Designing a minibinder against a DUF3301 protein

The target is a DUF3301 domain-containing protein from Motilimonas.

Target sequence: MKDLLILFAVFLICMWFWQQRKQSERAKVLITKHCESLNLQLLSVAQKNICFRPGADFFRYTFEFEFSSDTESCYVGMLYLNGEYKYHFELPPYRV

Starting binder: HHHHQLQQIRKKILKKLIAILIIAIKAMIKLLKKAKKIIKKVKNTKSEKAKREARKKINKINEKNQDKAMKEIMKNLAEIIKIIVAAAHQ

This is the structural model for those sequences.
Amino acid sequence: MKDLLILFAVFLICMWFWQQRKQSERAKVLITKHCESLNLQLLSVAQKNICFRPGADFFRYTFEFEFSSDTESCYVGMLYLNGEYKYHFELPPYRV
Amino acid sequence: HHHHQLQQIRKKILKKLIAILIIAIKAMIKLLKKAKKIIKKVKNTKSEKAKREARKKINKINEKNQDKAMKEIMKNLAEIIKIIVAAAHQ
């Protein structure tokens, strides 16, 4: 009994670390590509929060990123990751 | 005879699993201590810029701690696989 509990706990911890790393890397790739497609300079990326939901999309990750459109400005955008595949960007109005 | 050998192998694997749990717990405690310290510095400020800088700092520490913990966990998993392979060759 105790051996099975320990094995299950290790499995859950490993899955948790792997999931956090995977979503963080996915966010960085998505933000970088989005900024490149809009000719924006990416300045920084940071995770803001995690929200847990029951169902197929268990985790909602929120990332902030700072970007510049003209090397003198700094704007803050948001990326939302829902589950494994869904994502959504929100950008402020920025000067071209 | 063989039953005793299987119990020795089980104990070796169990020790490695417990080590993995300890690694994960230590990484979580280390993050919480560092995050608490950083949050204290910005607790009374209304500046959104200061809060964003604190979040960036915590996020960088978390990534570093997670990478370090994952490397140690993977090392322990590899040792478990070696134990299982060695037992299968017997």

Every structure and effect described here comes from computed prediction, and none is measured.

Does predicted binding survive the binder edits Arg10Pro + Ile73Tyr intact? No, it weakens, and the starting design remains the incumbent, our best so far. Arg10 forms a salt bridge with target Asp3, and Ile73 rests on target Phe17. The variant cannot be placed with confidence. Proline removes the charge and may disturb the first helix, but tyrosine could share the blame.

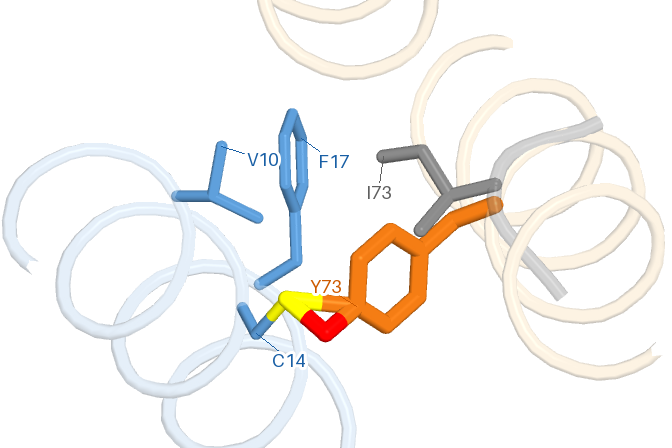
Ile73Tyr near target Val10, Cys14 and Phe17, with the old side chain gray, the new one orange and the target's residues blue. Only one of the repeated predictions is pictured each time, with dashes for its possible hydrogen bonds; a bond that most other predictions lack is treated as absent in the text.

Does Gln66Asp + Ala69Arg favour or disfavour binding? It strongly disfavours predicted binding, leaving no reliable pose. In the incumbent's second helix, Gln66 lies against target Phe17 and Ala69 grazes it. Two new charges, one on a long side chain, probably suit this hydrophobic spot poorly.

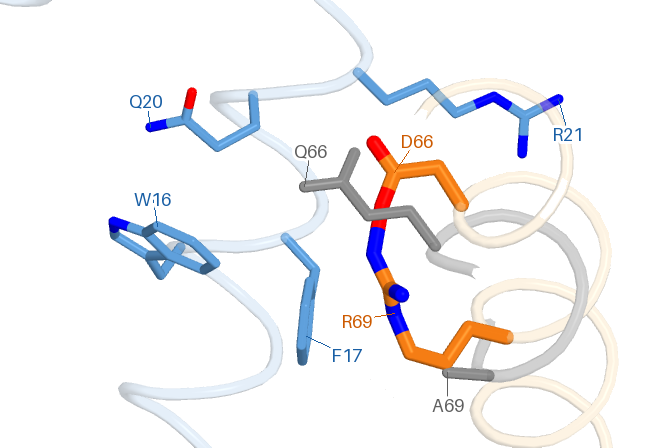
Gln66Asp + Ala69Arg with target Trp16, Phe17, Gln20 and Arg21.

Can Lys56Gln + Ile73Phe be regarded as beneficial? No, it is predicted to be inconsequential, so the incumbent stays. Glutamine gives up lysine's salt bridge to target Glu66, but hydrogen-bonds to Ser44 and still touches Ala46 on the target's strands. Phe73 reaches target Ile13 and Cys14 as well as Phe17. Gains and losses may cancel.

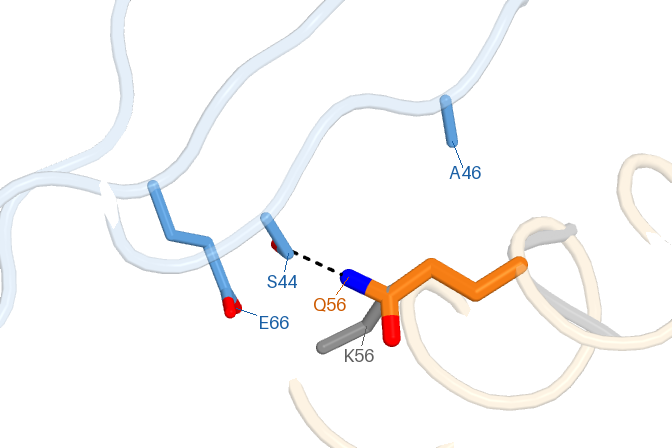
Lys56Gln with target Ser44, Ala46 and Glu66.

Might Arg52Val + Lys56Trp be expected to bind more poorly? Yes, far poorer binding is expected, with no dependable pose. Both original residues form salt bridges with target Glu66, and Arg52 also lies against target Glu64 and Val76. Replacing both with hydrophobic side chains plausibly leaves this acidic patch without a partner.

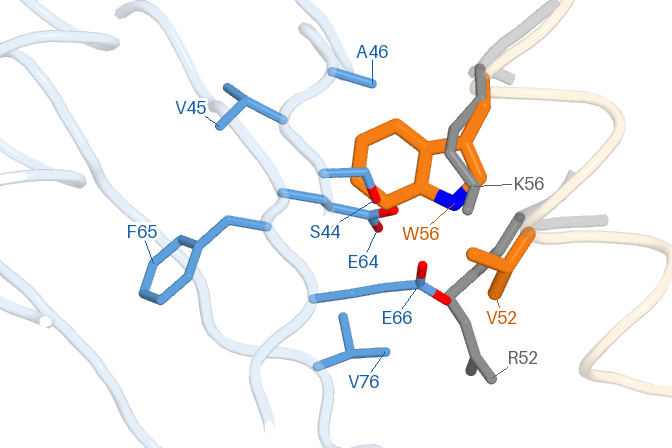
Arg52Val + Lys56Trp with target Ser44, Ala46, Glu64, Glu66 and Val76.

Is Leu21Ile a better binder, a worse one or equivalent? It is predicted to be better and becomes the incumbent. Leucine, in the first helix, touches target Ala9 and Val10; isoleucine keeps both and adds Ile13. Its different branching seems to fit this nonpolar helix face more closely.

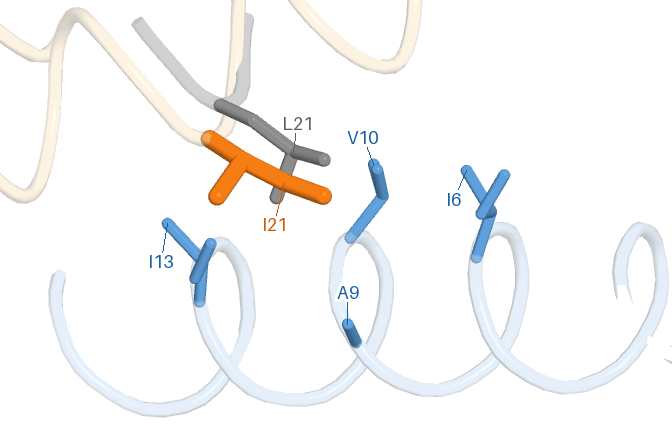
Leu21Ile with target Ile6, Ala9, Val10 and Ile13.

Does Leu14Phe + Leu17Ile + Lys56Arg + Glu63Asp leave binding better or worse than the incumbent's? Much worse, by prediction, and the pose is uncertain. Leu14 meets target Asp3 and Ile6, while Leu17 sits against target Ile6, Leu7 and Val10. Lys56 and Glu63 pair with target Glu66 and Lys28, respectively. Every edit preserves charge or hydrophobicity, so shape and reach may matter, though we cannot say where.

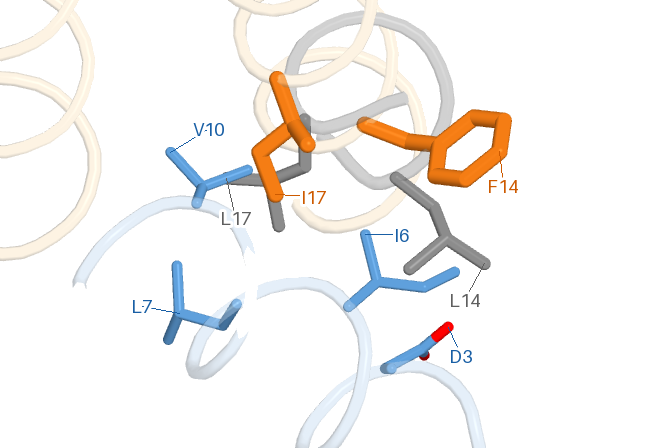
Leu14Phe + Leu17Ile with target Asp3, Ile6, Leu7 and Val10.

Does modelled binding survive Asn62Arg + Ile73Met? Yes, and it improves, so both edits are carried forward. Asn62 has no steady contact, whereas arginine just reaches target Gln47. Methionine stays on target Phe17, and binder Ala24 and Met70 gain contacts with target Phe17 and Arg21, respectively. Flexible methionine may let the helices settle closer, although arginine could equally be responsible.

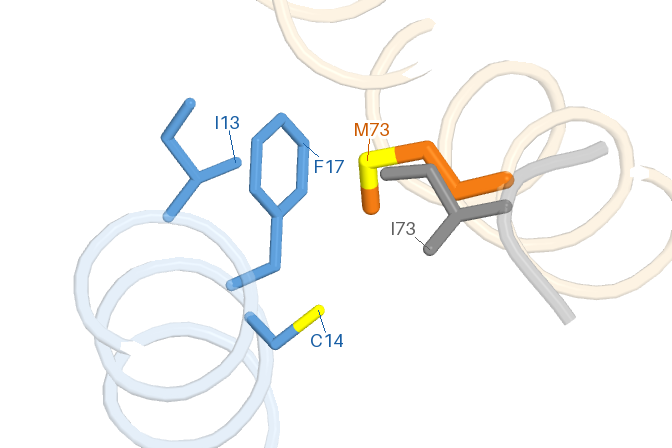
Ile73Met with target Ile13, Cys14 and Phe17.

Is Leu14Asn + Lys56Asp favourable or unfavourable? It is predicted to be highly unfavourable. Position 14 trades hydrophobic contact with target Ile6 for a hydrogen bond to target Asp3. Asp56 loses the salt bridge to target Glu66 and only brushes target Ala46. The earlier Gln56 design tolerated losing that bridge, so the likelier costs are the missing leucine and a negative charge near an acidic patch.

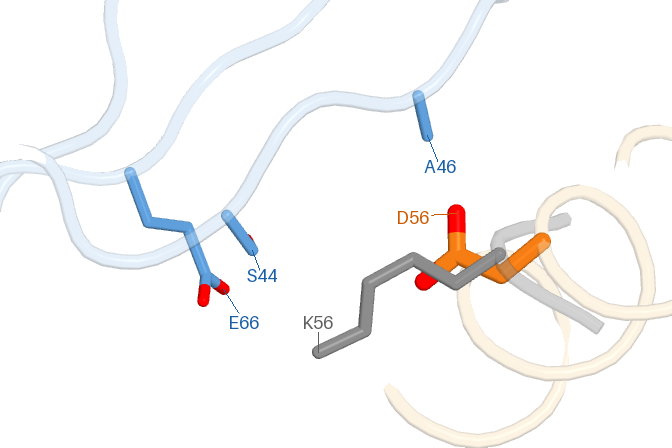
Lys56Asp with target Ser44, Ala46 and Glu66.

Can Ala24Gln + Asp67Gly be counted as helpful? No, it is computed to be very detrimental, and no trustworthy pose emerges. Ala24 fits against target Ile13 and Phe17, where glutamine may lack room. Glycine removes Asp67's salt bridge to target Arg21 and could loosen the second helix. Either edit might do the damage.

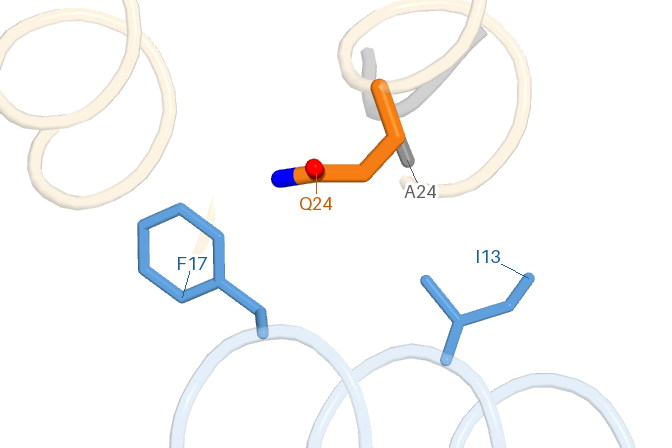
Ala24Gln with target Ile13 and Phe17.

Should we expect Ile21Leu + Lys56Val to bind more poorly? No, predicted binding is similar, and the incumbent stays. Leu21 keeps target Val10 but exchanges Ile13 for Ala9, and Val56 touches target Ser44 instead of pairing with Glu66. Binder Met28 and Met73 pick up target Phe17 and Cys14, respectively, perhaps compensating. Again, the salt bridge from position 56 looks dispensable.

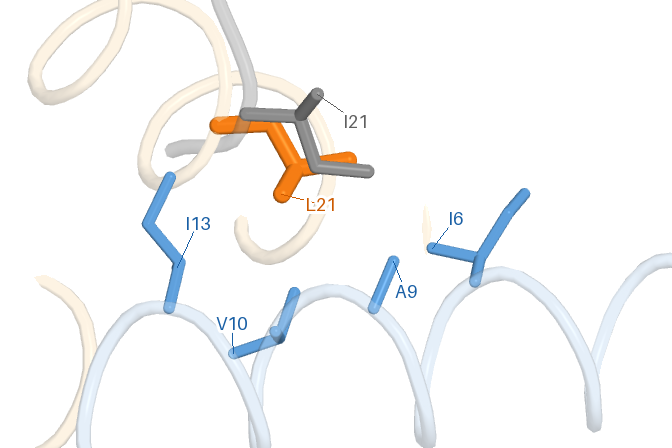
Ile21Leu with target Ile6, Ala9, Val10 and Ile13.

Is Ile21Leu + Ala35Val + Arg62Gln + Met73Ile better, worse or equivalent? It is a far worse binder in the prediction. Leu21 again loses target Ile13, Gln62 no longer reaches target Gln47, and position 35 makes no steady contact either way. Ile73 still touches target Phe17, but the contacts from Ala24 to target Phe17 and from Met70 to target Arg21 disappear. This design largely undoes the accepted edits, which may explain the direction, though these modest contact changes hardly explain the size.

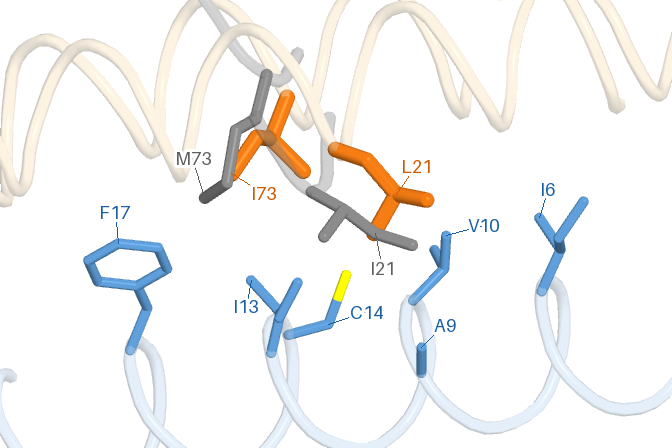
Ile21Leu + Met73Ile with target Ile6, Ala9, Val10, Ile13, Cys14 and Phe17.

Where does Leu14Ile + Leu17Val + Ile20Gln + Met70Gln leave us relative to the incumbent? Far behind in predicted binding, without a credible pose. The three original first-helix residues together cover target Ile6, Leu7 and Val10, and Met70 lies on target Phe17 and Arg21. Reshaping two and making the other two polar probably strips away too much hydrophobic contact.

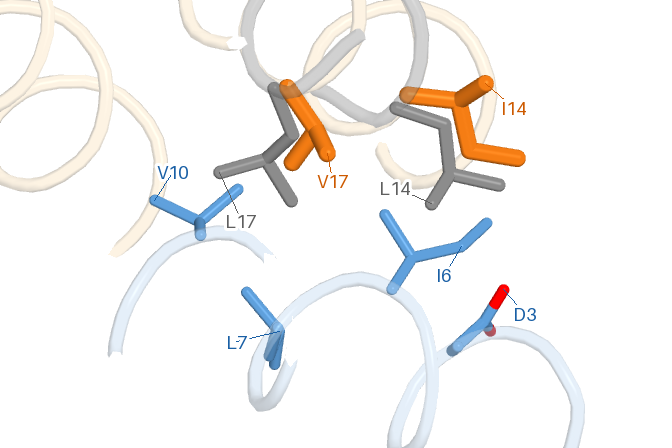
Leu14Ile + Leu17Val with target Asp3, Ile6, Leu7 and Val10.

Does predicted binding come through Leu32Ala + Gln66Asn intact? Yes, and it improves, making this the incumbent. Position 32 has no steady target contact before or after, and asparagine rests on target Phe17 as glutamine does. It is shorter and, unlike the earlier aspartate, uncharged, but the contacts do not explain the gain.

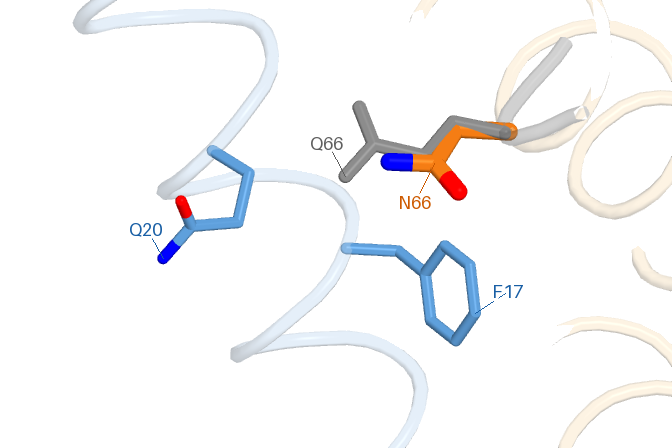
Gln66Asn with target Phe17 and Gln20.

Does Leu17Phe + Met28Arg + Glu53Asp + Met73Gln work for or against binding? Heavily against, the prediction says, and it yields no secure pose. Phenylalanine may crowd Leu17's place against target Ile6, Leu7 and Val10. Both methionines touch target Phe17, so their replacements put charged and polar groups by an aromatic ring. Aspartate keeps the negative charge that Glu53 holds near target Glu66. No single culprit can be identified.

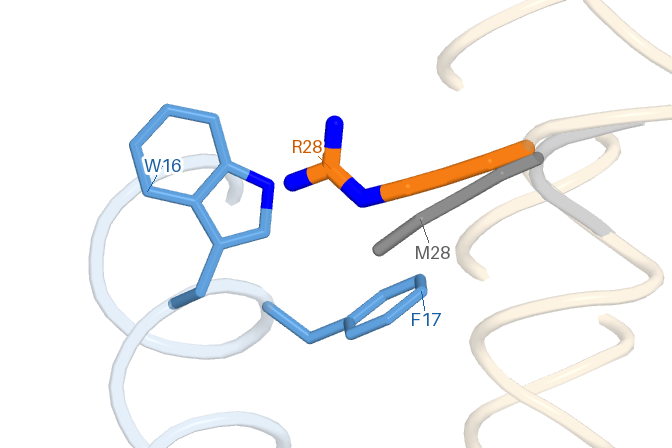
Met28Arg near target Trp16 and Phe17, with the variant laid onto the earlier design's pose.

Can the binder edit Ile13Val be regarded as beneficial? No, it makes little predicted difference and is not kept. Neither side chain touches the target steadily, so losing one carbon presumably leaves the interface alone.

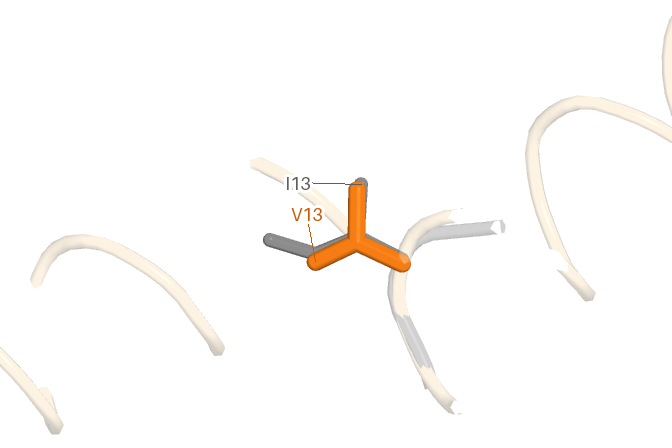
Ile13Val, with no target residue close enough to be drawn.

Might Ile13Val + Lys16His + Ala24Gly + Lys51His bind more poorly? No, it is expected to bind better, and all four edits enter the incumbent. Binder positions 13, 16 and 51 make no steady target contact. Glycine touches target Ile13 and Phe17 more lightly than alanine, while binder Ala27 now meets target Phe17 and Met28 meets target Trp16. Removing a methyl group may let the helix draw closer. Valine alone changed little, but the histidines could contribute.

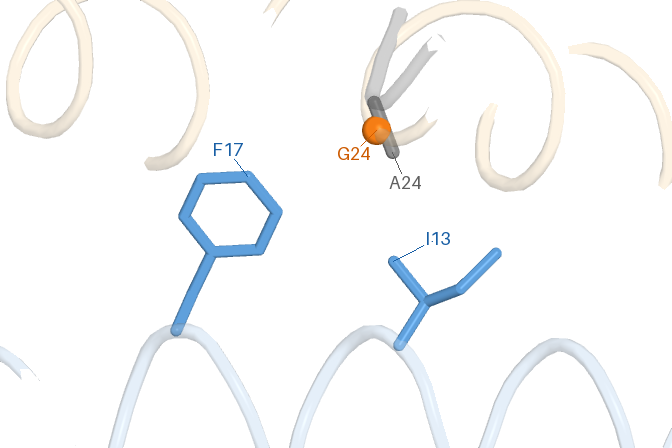
Ala24Gly with target Ile13 and Phe17.

How does Ile20Val + Ile81Pro compare: better, worse or equivalent? It is equivalent in the prediction, so the incumbent holds. Ile20 presses on target Val10, whereas valine only skims target Val10, Ile13 and Cys14, and binder Met73 loses target Ile13. Position 81 has no steady target contact, which may be why proline is tolerated there.

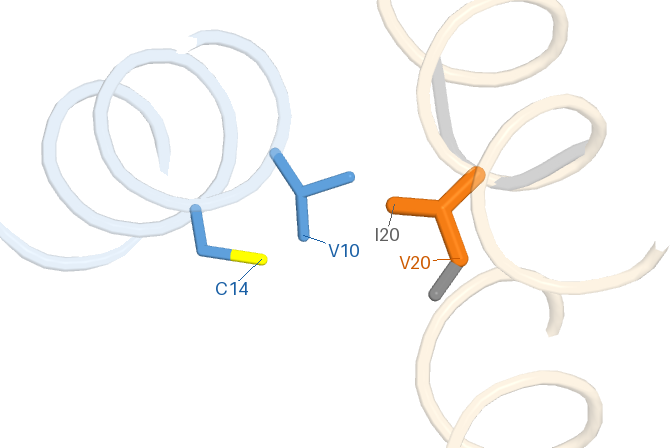
Ile20Val with target Val10 and Cys14.

Does Gly24Lys leave the binder better or worse off? Predicted binding is far worse, with no convincing pose. Glycine sits just against target Ile13 and Phe17, where a long, charged lysine probably has neither room nor a partner. This lone edit agrees with the glutamine design in suggesting that position 24 should stay tiny.

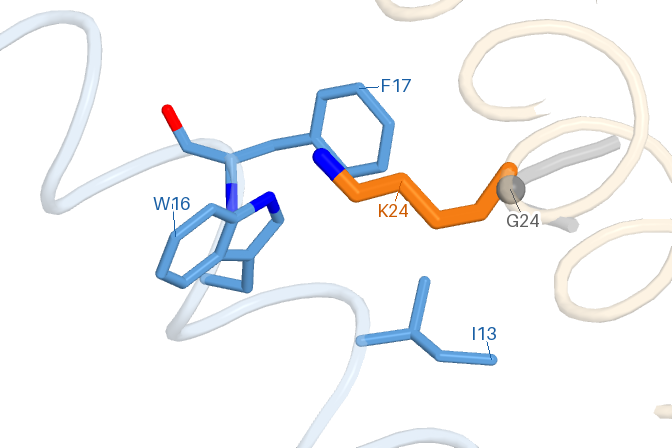
Gly24Lys near target Ile13, Trp16 and Phe17, with the variant laid onto the earlier design's pose.

The best design overall therefore carries Ile13Val + Lys16His + Leu21Ile + Ala24Gly + Leu32Ala + Lys51His + Asn62Arg + Gln66Asn + Ile73Met. It has a confidently modelled interface and is predicted to bind far better than the start.

Final binder: HHHHQLQQIRKKVLKHLIAIIIIGIKAMIKLAKKAKKIIKKVKNTKSEKAHREARKKINKIREKNNDKAMKEMMKNLAEIIKIIVAAAHQ

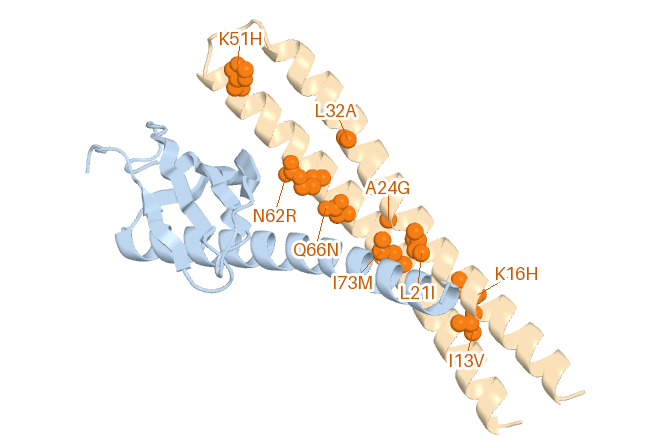
The whole final complex, with the target pale blue, the binder pale orange and side chains that differ from the start as orange spheres.

So what does this target want? The predictions favour aliphatic cover for its helical stripe of Ile6, Leu7, Ala9, Val10 and Ile13: leucines at binder positions 14 and 17, isoleucine or valine at 20, and preferably isoleucine at 21. They favour a tiny residue at 24 and uncharged neighbours around target Phe17, supplied by binder Ala27, Met28, Asn66, Ala69, Met70 and Met73.

Elsewhere, the favoured design matches charges. Binder Arg10 pairs with target Asp3, Glu63 with target Lys28, and Asp67 with target Arg21. Binder Arg52, Arg55 and Lys56 face target Glu64 and Glu66, although 56 can be neutral, while binder Asn59 and Arg62 meet target Gln47.

The predictions argue against bulk at 24, polar replacements along the hydrophobic stripe, new charges beside target Phe17, and removing or reversing too much positive charge opposite the acidic strand patch. Most of these warnings rest on combined edits; only the one at position 24 is backed by a single edit.